Interviewer: What is the target?

Designer: It is the transcription elongation factor GreA from Cytomitobacter, possibly just one domain of it. The site is a loop rich in aspartate, together with the neighboring strands.

Interviewer: Here is the target sequence: MHSVPITRNGYEKLKNELHDLEAIERPKIIDAIQKARALGDLSENAEYKSAKEMQGKLDYRISYLRKRIPLLQITDLSKAVDNIIRFGAFITLIDIDTDKEIIYQLVGEDESSPEKGSISIKSPVGKCSLGKSVGDFFKVITPGGTKEYEVKNIDYR

The starting antibody Fv is: VH: QVQLQQSGSEMARPGASVKLPCKASGDTGTSHNIHWVKQRHGHGPEWIGNIHQKKVKINYAEKFKNKVTLTVDRSSRTVYMHLSRLTSEDSAVYYCTRRDLETDSYYWGQGTSLTVSS VL: DILMTQTPLSLPVSLGDQASISCRSSQNLLFQGGSYDLEWYLQRPGQSPKLLIYKGSNRDSGVPDRFSGSGSGTDFTLKISRVEAEDLGIYYCFQNLQPPFTFGGGTKLEIK

Here is the predicted structure of the unmutated complex.
Amino acid sequence: MHSVPITRNGYEKLKNELHDLEAIERPKIIDAIQKARALGDLSENAEYKSAKEMQGKLDYRISYLRKRIPLLQITDLSKAVDNIIRFGAFITLIDIDTDKEIIYQLVGEDESSPEKGSISIKSPVGKCSLGKSVGDFFKVITPGGTKEYEVKNIDYR
Amino acid sequence: QVQLQQSGSEMARPGASVKLPCKASGDTGTSHNIHWVKQRHGHGPEWIGNIHQKKVKINYAEKFKNKVTLTVDRSSRTVYMHLSRLTSEDSAVYYCTRRDLETDSYYWGQGTSLTVSS
Amino acid sequence: DILMTQTPLSLPVSLGDQASISCRSSQNLLFQGGSYDLEWYLQRPGQSPKLLIYKGSNRDSGVPDRFSGSGSGTDFTLKISRVEAEDLGIYYCFQNLQPPFTFGGGTKLEIK
């Protein structure tokens, strides 16, 4: 199978989440189910139904992380000192129609949060920006039309 | 500092065409768009369009699509606004403007006064 | 197109009064990072427009403290805390979020 890039910070967050789900949250849900069973009549027991629903969501997330984490490969950002957009870069883009600046960090799919300024390297902007240098232009095709950007700055933090 | 140089006055006859220059001087940095604004005497300003000097990407307001053509001479760093089939309604002051990427505001040229009369 | 609507069309004042001018856009002017792509200009008689406020609330260099911009979303206000004679003229709001960029219809600030 292919490896999936992630930052060290993103990897540690997922590892910690899995630990917390297995060591803390899962025992709480098992205890809640046991206590709900002690009340009798499970078919009309709202506490039992709620606890079982939470167990299903928890077990699904645990199973997902157990399968996904082994596929993740931490990308070494310490060597990214050149002027080329690579994984982990903080990029400043200028919209050529409006001269507006947009700042993104390029990250893995498992840690992207577009509302917080991090986008996946597999996103349209991420894909098109990879390999570009300061002063380069690139186009991005979106459902709303074609956008074109200029790379103003590249930074590795 | 960025300066935008425009001609002061232009005169033309109805039916003719005119070519209005806007030349940037000083440090133009990362901003490449020149915008044009029309203001008739007694009226508010109207955005005409812009041109990206490097990519030569142009946006026009719908009202001006068939009246105005924007071009750039990269060697002289001059943008030209071409007005065609002039009428008295084209008599106005025409400003060019440029964005300051440090402040996100626009610098304005002094304006060119165009008079269209027989 | 983003429509910009200013009120009032005319605002008579006495020198020293506080003045308040409203601008409403047909769309949210929020840009990334929480700023609004809304500018205020003053045009004095016989002069070109002069920038007062950019990004909704930031004063341009050299603009006196008595000018303040505020607002969010689609509703913006320019306030002048103590009107001076040099403040008379026509005020325009302007959106620069997306082309076609558009001006408001103007508000004339004049003496009662």

How should we read the results?

Designer: Every structure and outcome here is computed, and none is measured. Numbering runs sequentially along each chain, without an antibody scheme. The target loop comprises Ile96, Asp97 and Thr98, while the strands supply Asp99 through Ile102, Tyr104, Phe137, Thr146 and Glu148. Each variant is built on and compared with the template, the best design so far.

Interviewer: What does heavy-chain N33S/L101I do?

Designer: Predicted affinity decreases. Asn33, in CDR-H1, hydrogen bonds to target Asp99 and the Ile96 backbone. Serine keeps those bonds and adds one through its backbone, but no longer rests against Asp99. In CDR-H3, Ile101 meets target Ile94, Asp99 and Glu101, where leucine only grazes the first two. The lost packing at position 33 may matter, but the contacts offer no clear explanation.

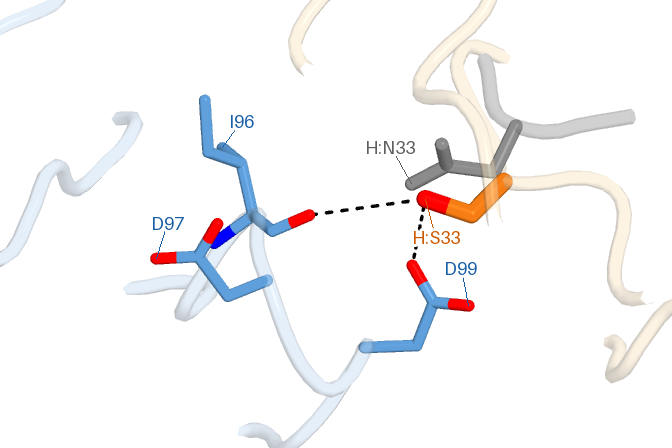
Heavy-chain N33S is shown near target Ile96, Asp97 and Asp99, with the old side chain gray, the new one orange and target residues blue. Only one of the repeated predictions is pictured each time, with dashes for its possible hydrogen bonds; the text counts only contacts that most of the models share.

Interviewer: And heavy-chain H52F/K55V, in CDR-H2?

Designer: This is a far poorer predicted binder. In the template, both residues lie against target Ile96 and Phe137, and Lys55 forms a salt bridge with Glu148. The variant has no reliable placement, so its contacts are unknown. Phenylalanine might crowd the patch and valine removes a charge, but this pair cannot separate those effects.

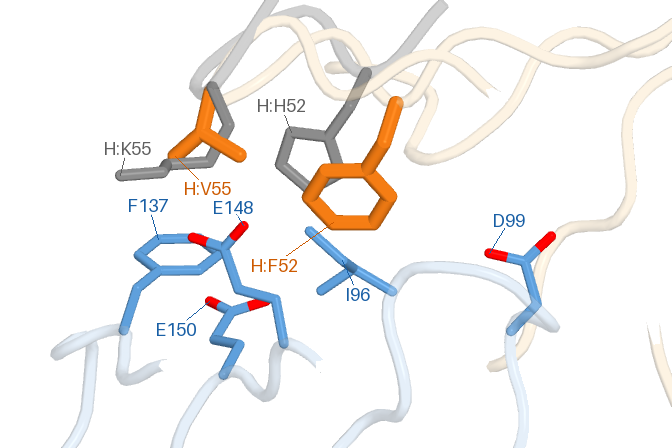
Heavy-chain H52F/K55V appears with target Ile96, Asp99, Phe137, Glu148 and Glu150.

Interviewer: How does heavy-chain S31A with light-chain P99N fare?

Designer: It is inferior by the score. Alanine lacks the hydroxyl with which Ser31, in CDR-H1, hydrogen bonds to target Asp99. Pro99, in CDR-L3, sits against target Thr98, whereas asparagine finds no lasting contact. Either loss could account for the decline.

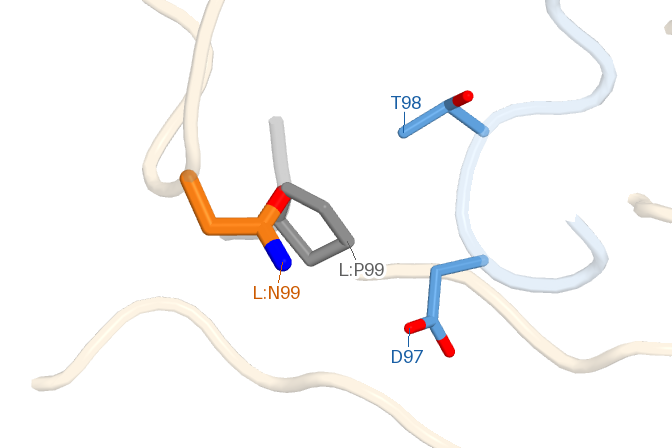
Light-chain P99N is drawn beside target Asp97 and Thr98.

Interviewer: What about heavy-chain N59D with light-chain L97N?

Designer: The pair is predicted to destabilize the complex greatly, leaving its arrangement uncertain. Asn59, in CDR-H2, hydrogen bonds to target Asp97. Aspartate would replace that donor with a negative charge facing another, so repulsion is plausible. Leu97, in CDR-L3, only brushes target Thr98, though its mutation could still contribute.

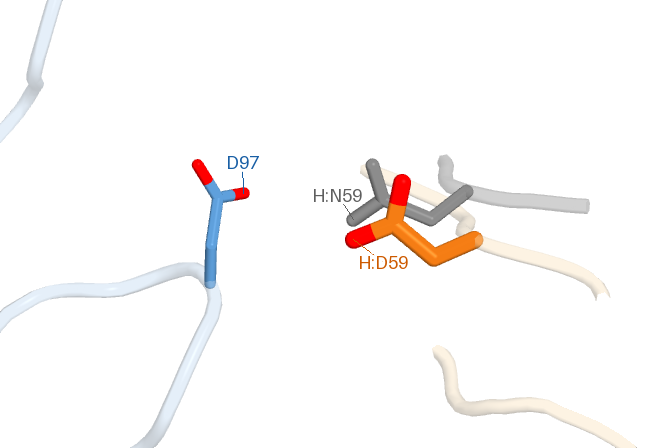
Heavy-chain N59D is shown with target Asp97.

Interviewer: Take heavy-chain N33H/R99Y.

Designer: Predicted affinity decreases sharply, and no dependable binding geometry emerges. Both original residues touch target Asp99, with Asn33 bonding to the residue and Arg99, in CDR-H3, to its backbone. Two rings may fit poorly into this polar cluster.

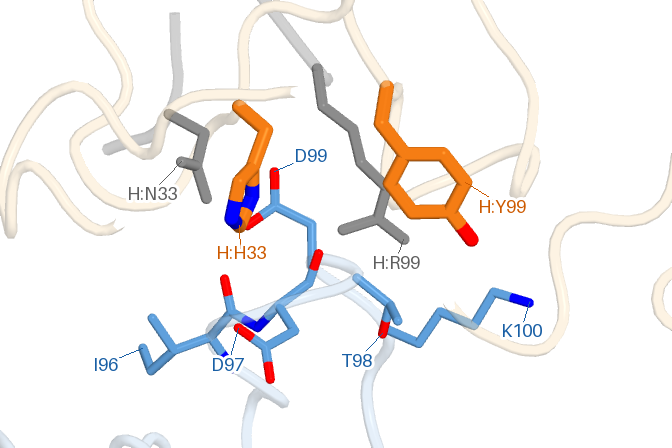
Heavy-chain N33H/R99Y is displayed with target Ile96 through Lys100.

Interviewer: What happens with light-chain F31H/D37E, in CDR-L1?

Designer: Predicted affinity increases, and this becomes the template. Both positions lie against target Lys100 before and after, and Glu37 preserves the salt bridge made by Asp37. Glutamate's longer reach or histidine's polarity may suit the lysine better. The contacts are of the same kinds, however, and neither mutation can take the credit alone.

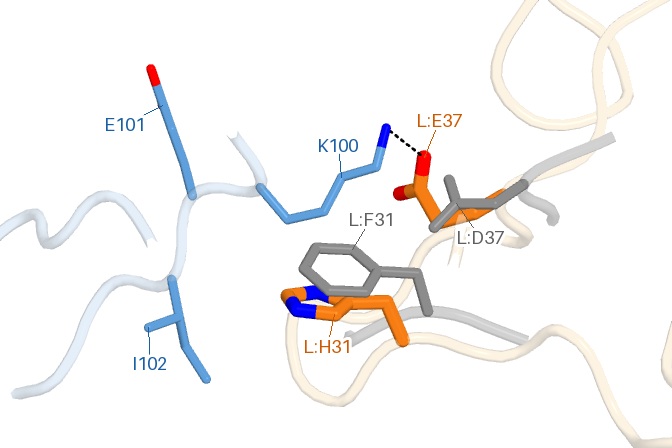
Light-chain F31H/D37E is shown alongside target Lys100, Glu101 and Ile102.

Interviewer: And heavy-chain K57R/L101N?

Designer: That is expected to hurt badly, and the antibody cannot be positioned with confidence. Lys57, in CDR-H2, leans on target Ile96 and pairs with Asp97, while Leu101 now rests on target Asp99. Arginine keeps the charge, so its broader tip or the loss of leucine's nonpolar surface may be responsible.

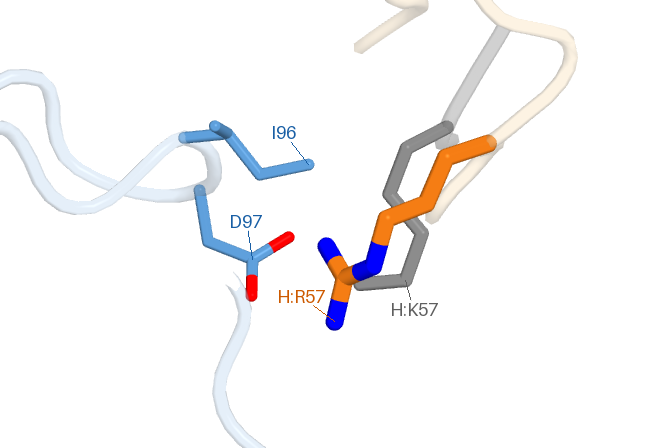
Heavy-chain K57R, laid onto the template's pose, appears with target Ile96 and Asp97.

Interviewer: How about heavy-chain R99K with light-chain N58T?

Designer: Predicted affinity is essentially unchanged, so the template stays. Lysine gives up arginine's packing and hydrogen bond with target Asp99, and both put a positive charge near target Lys100. Light-chain position 58, in CDR-L2, has no steady contact either way. Those arginine interactions therefore seem dispensable.

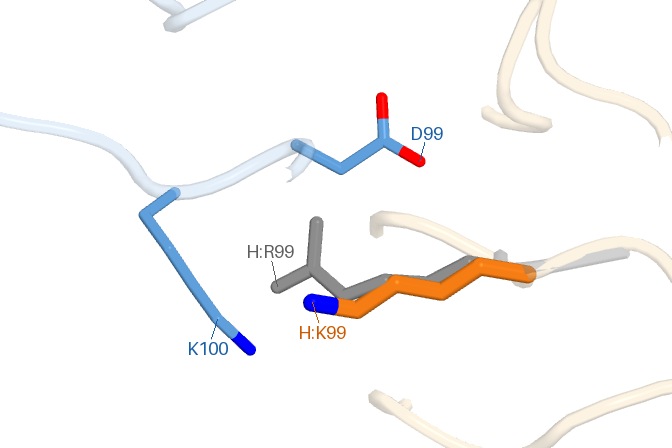
Heavy-chain R99K is drawn near target Asp99 and Lys100.

Interviewer: What comes of heavy-chain H52D with light-chain F101L?

Designer: It is far inferior by the score, with no trustworthy model of the complex. Aspartate would put a charge where His52 meets the nonpolar target residues Ile96 and Phe137, close to an acidic loop. Leucine removes the CDR-L3 ring that rests on target Thr98. Either could be costly.

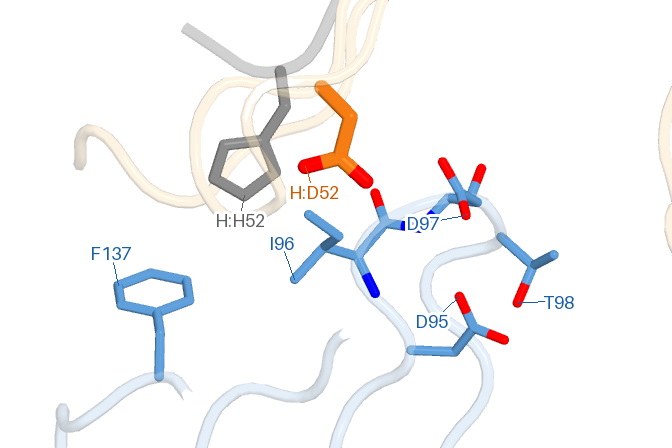
Heavy-chain H52D, superimposed on the template's pose, is shown with target Asp95 through Thr98 and Phe137.

Interviewer: And heavy-chain N33D with light-chain F101Y?

Designer: Again the result is a much poorer predicted binder whose placement is unresolved. Aspartate cannot donate Asn33's side-chain hydrogen bonds and would probably repel target Asp99. Tyrosine adds a hydroxyl to the ring beside target Thr98, and its share of the effect is unknown.

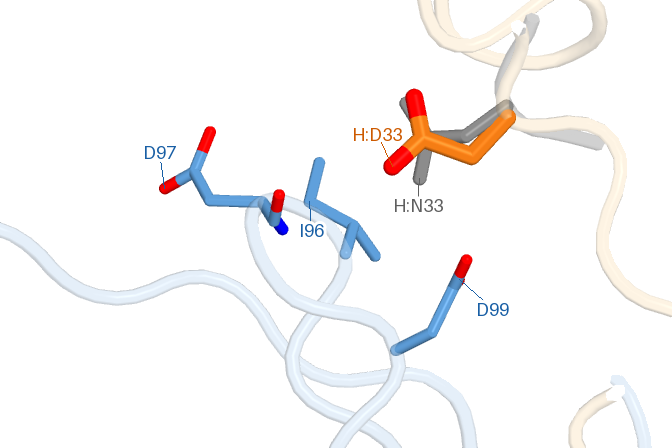
Heavy-chain N33D, overlaid on the template's pose, appears with target Ile96, Asp97 and Asp99.

Interviewer: What does heavy-chain H32R/K55V give?

Designer: It is superior by the score and becomes the template, keeping light-chain F31H/D37E. In CDR-H1, His32 grazes target Glu150, while Arg32 grazes Asp99. Val55 stays against target Phe137 but gives up lysine's Ile96 contact and Glu148 salt bridge. Heavy-chain His52 also leaves Phe137, and Arg99 loses its bond to the Asp99 backbone.

These losses do not explain a gain, though arginine's charge may suit the acidic surface. Since K55V is tolerated here, H52F becomes the likelier cause of the earlier drop.

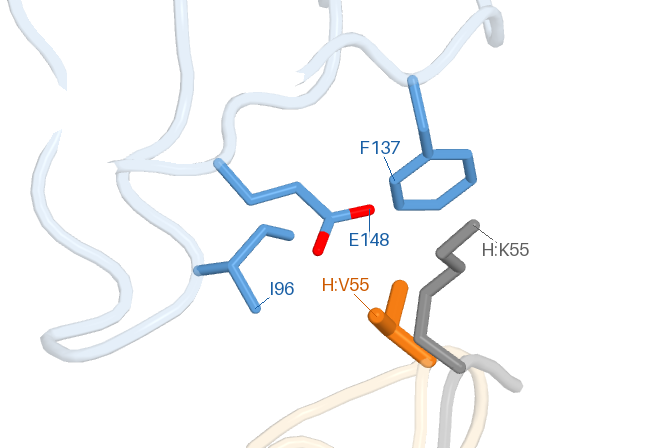
Heavy-chain K55V is shown with target Ile96, Phe137 and Glu148.

Interviewer: What about light-chain Q32T/N96S?

Designer: The score hardly moves, and neither mutation is kept. In CDR-L1, threonine retains Gln32's contact with target Ile102 but drops its hydrogen bond to Tyr104. In CDR-L3, serine still bonds to target Lys100, although the backbone bond seen with Asn96 disappears. The lost bonds appear to contribute little.

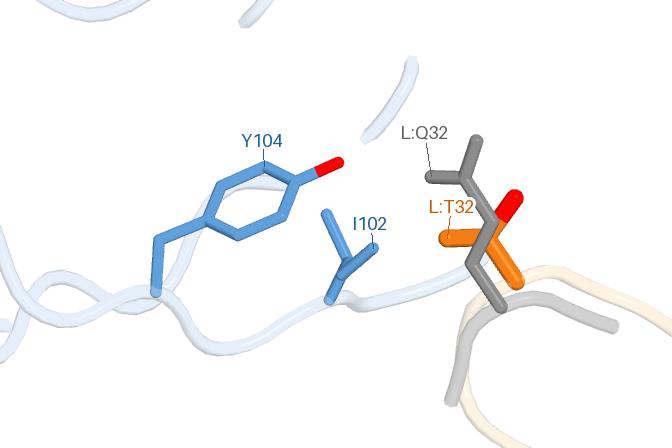
Light-chain Q32T is drawn beside target Ile102 and Tyr104.

Interviewer: And heavy-chain K54V with light-chain P99V?

Designer: It is about as good a predicted binder as the template, which remains. Valine at CDR-H2 position 54 lies against target Phe137 as lysine does, suggesting that the charge is unnecessary. Light-chain Val99 settles against target Asp97, where proline now only skims Asp97 and Thr98. Light-chain His31 and Gln32 gain bonds to the backbones of target Glu101 and Ile103, respectively, while Gln32 loses Tyr104.

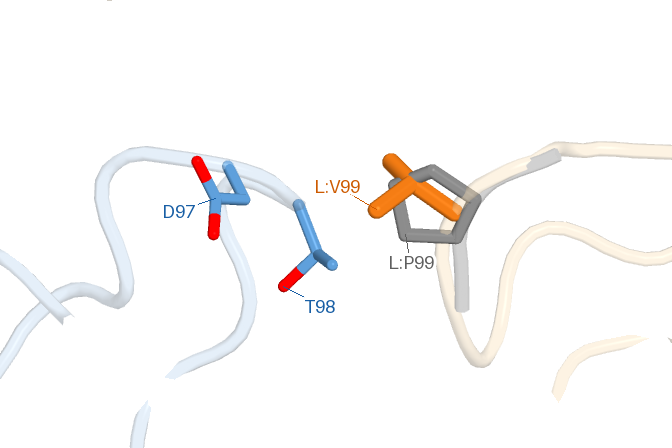
Light-chain P99V appears with target Asp97 and Thr98.

Interviewer: How does heavy-chain K57L with light-chain G33A compare?

Designer: The pair is expected to hurt. Leucine keeps Lys57's packing against target Ile96 and Asp97 but cannot form the salt bridge, which is a plausible cause. In CDR-L1, alanine trades glycine's faint contact with target Ile102 for one with Glu101, and it could also restrict the loop.

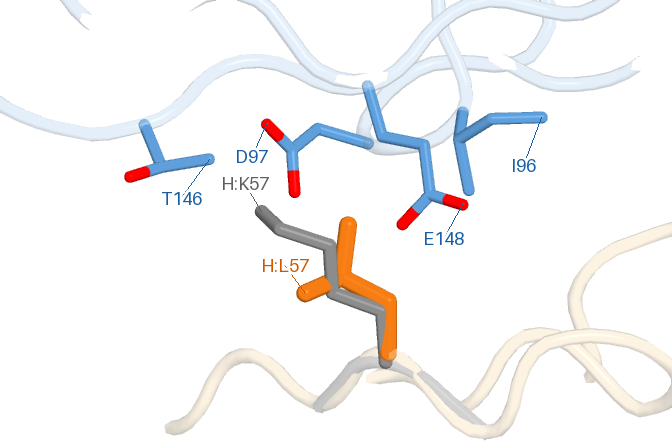
Heavy-chain K57L is shown with target Ile96, Asp97, Thr146 and Glu148.

Interviewer: Which design is best overall?

Designer: The one carrying heavy-chain H32R/K55V and light-chain F31H/D37E. It is a better predicted binder than the start, with a moderately confident interface.

Its sequence is: VH: QVQLQQSGSEMARPGASVKLPCKASGDTGTSRNIHWVKQRHGHGPEWIGNIHQKVVKINYAEKFKNKVTLTVDRSSRTVYMHLSRLTSEDSAVYYCTRRDLETDSYYWGQGTSLTVSS VL: DILMTQTPLSLPVSLGDQASISCRSSQNLLHQGGSYELEWYLQRPGQSPKLLIYKGSNRDSGVPDRFSGSGSGTDFTLKISRVEAEDLGIYYCFQNLQPPFTFGGGTKLEIK

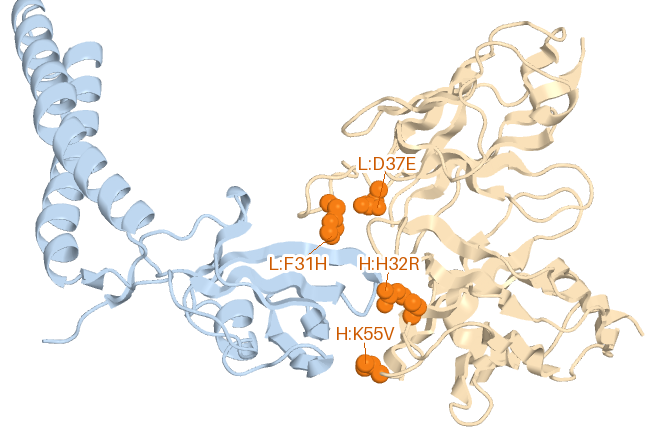
The whole final complex shows the target in pale blue and the binder in pale orange, with side chains that differ from the start as orange spheres.

Interviewer: So what does this target want from a binder?

Designer: The predictions favor hydrogen-bond donors and a positive charge around its acidic loop. Heavy-chain Asn33 engages target Asp99 and the Ile96 backbone, while heavy-chain Asn50, Asn59 and Lys57 engage Asp97. Target Lys100 is well matched by light-chain Glu37, with His31 and a small polar residue at 96 alongside.

Nonpolar contacts complete the interface, with heavy-chain His52 on target Ile96, light-chain Phe101 on Thr98, and heavy-chain positions 54 and 55 on Phe137, where valine is tolerated. The Glu148 salt bridge and Tyr104 hydrogen bond look optional.

The predictions disfavor aspartate at heavy-chain 33, 52 or 59, bulkier rings at heavy-chain 33 or 52, and replacing heavy-chain Lys57 or light-chain Phe101. Because mutations come in pairs, each of these warnings remains an inference.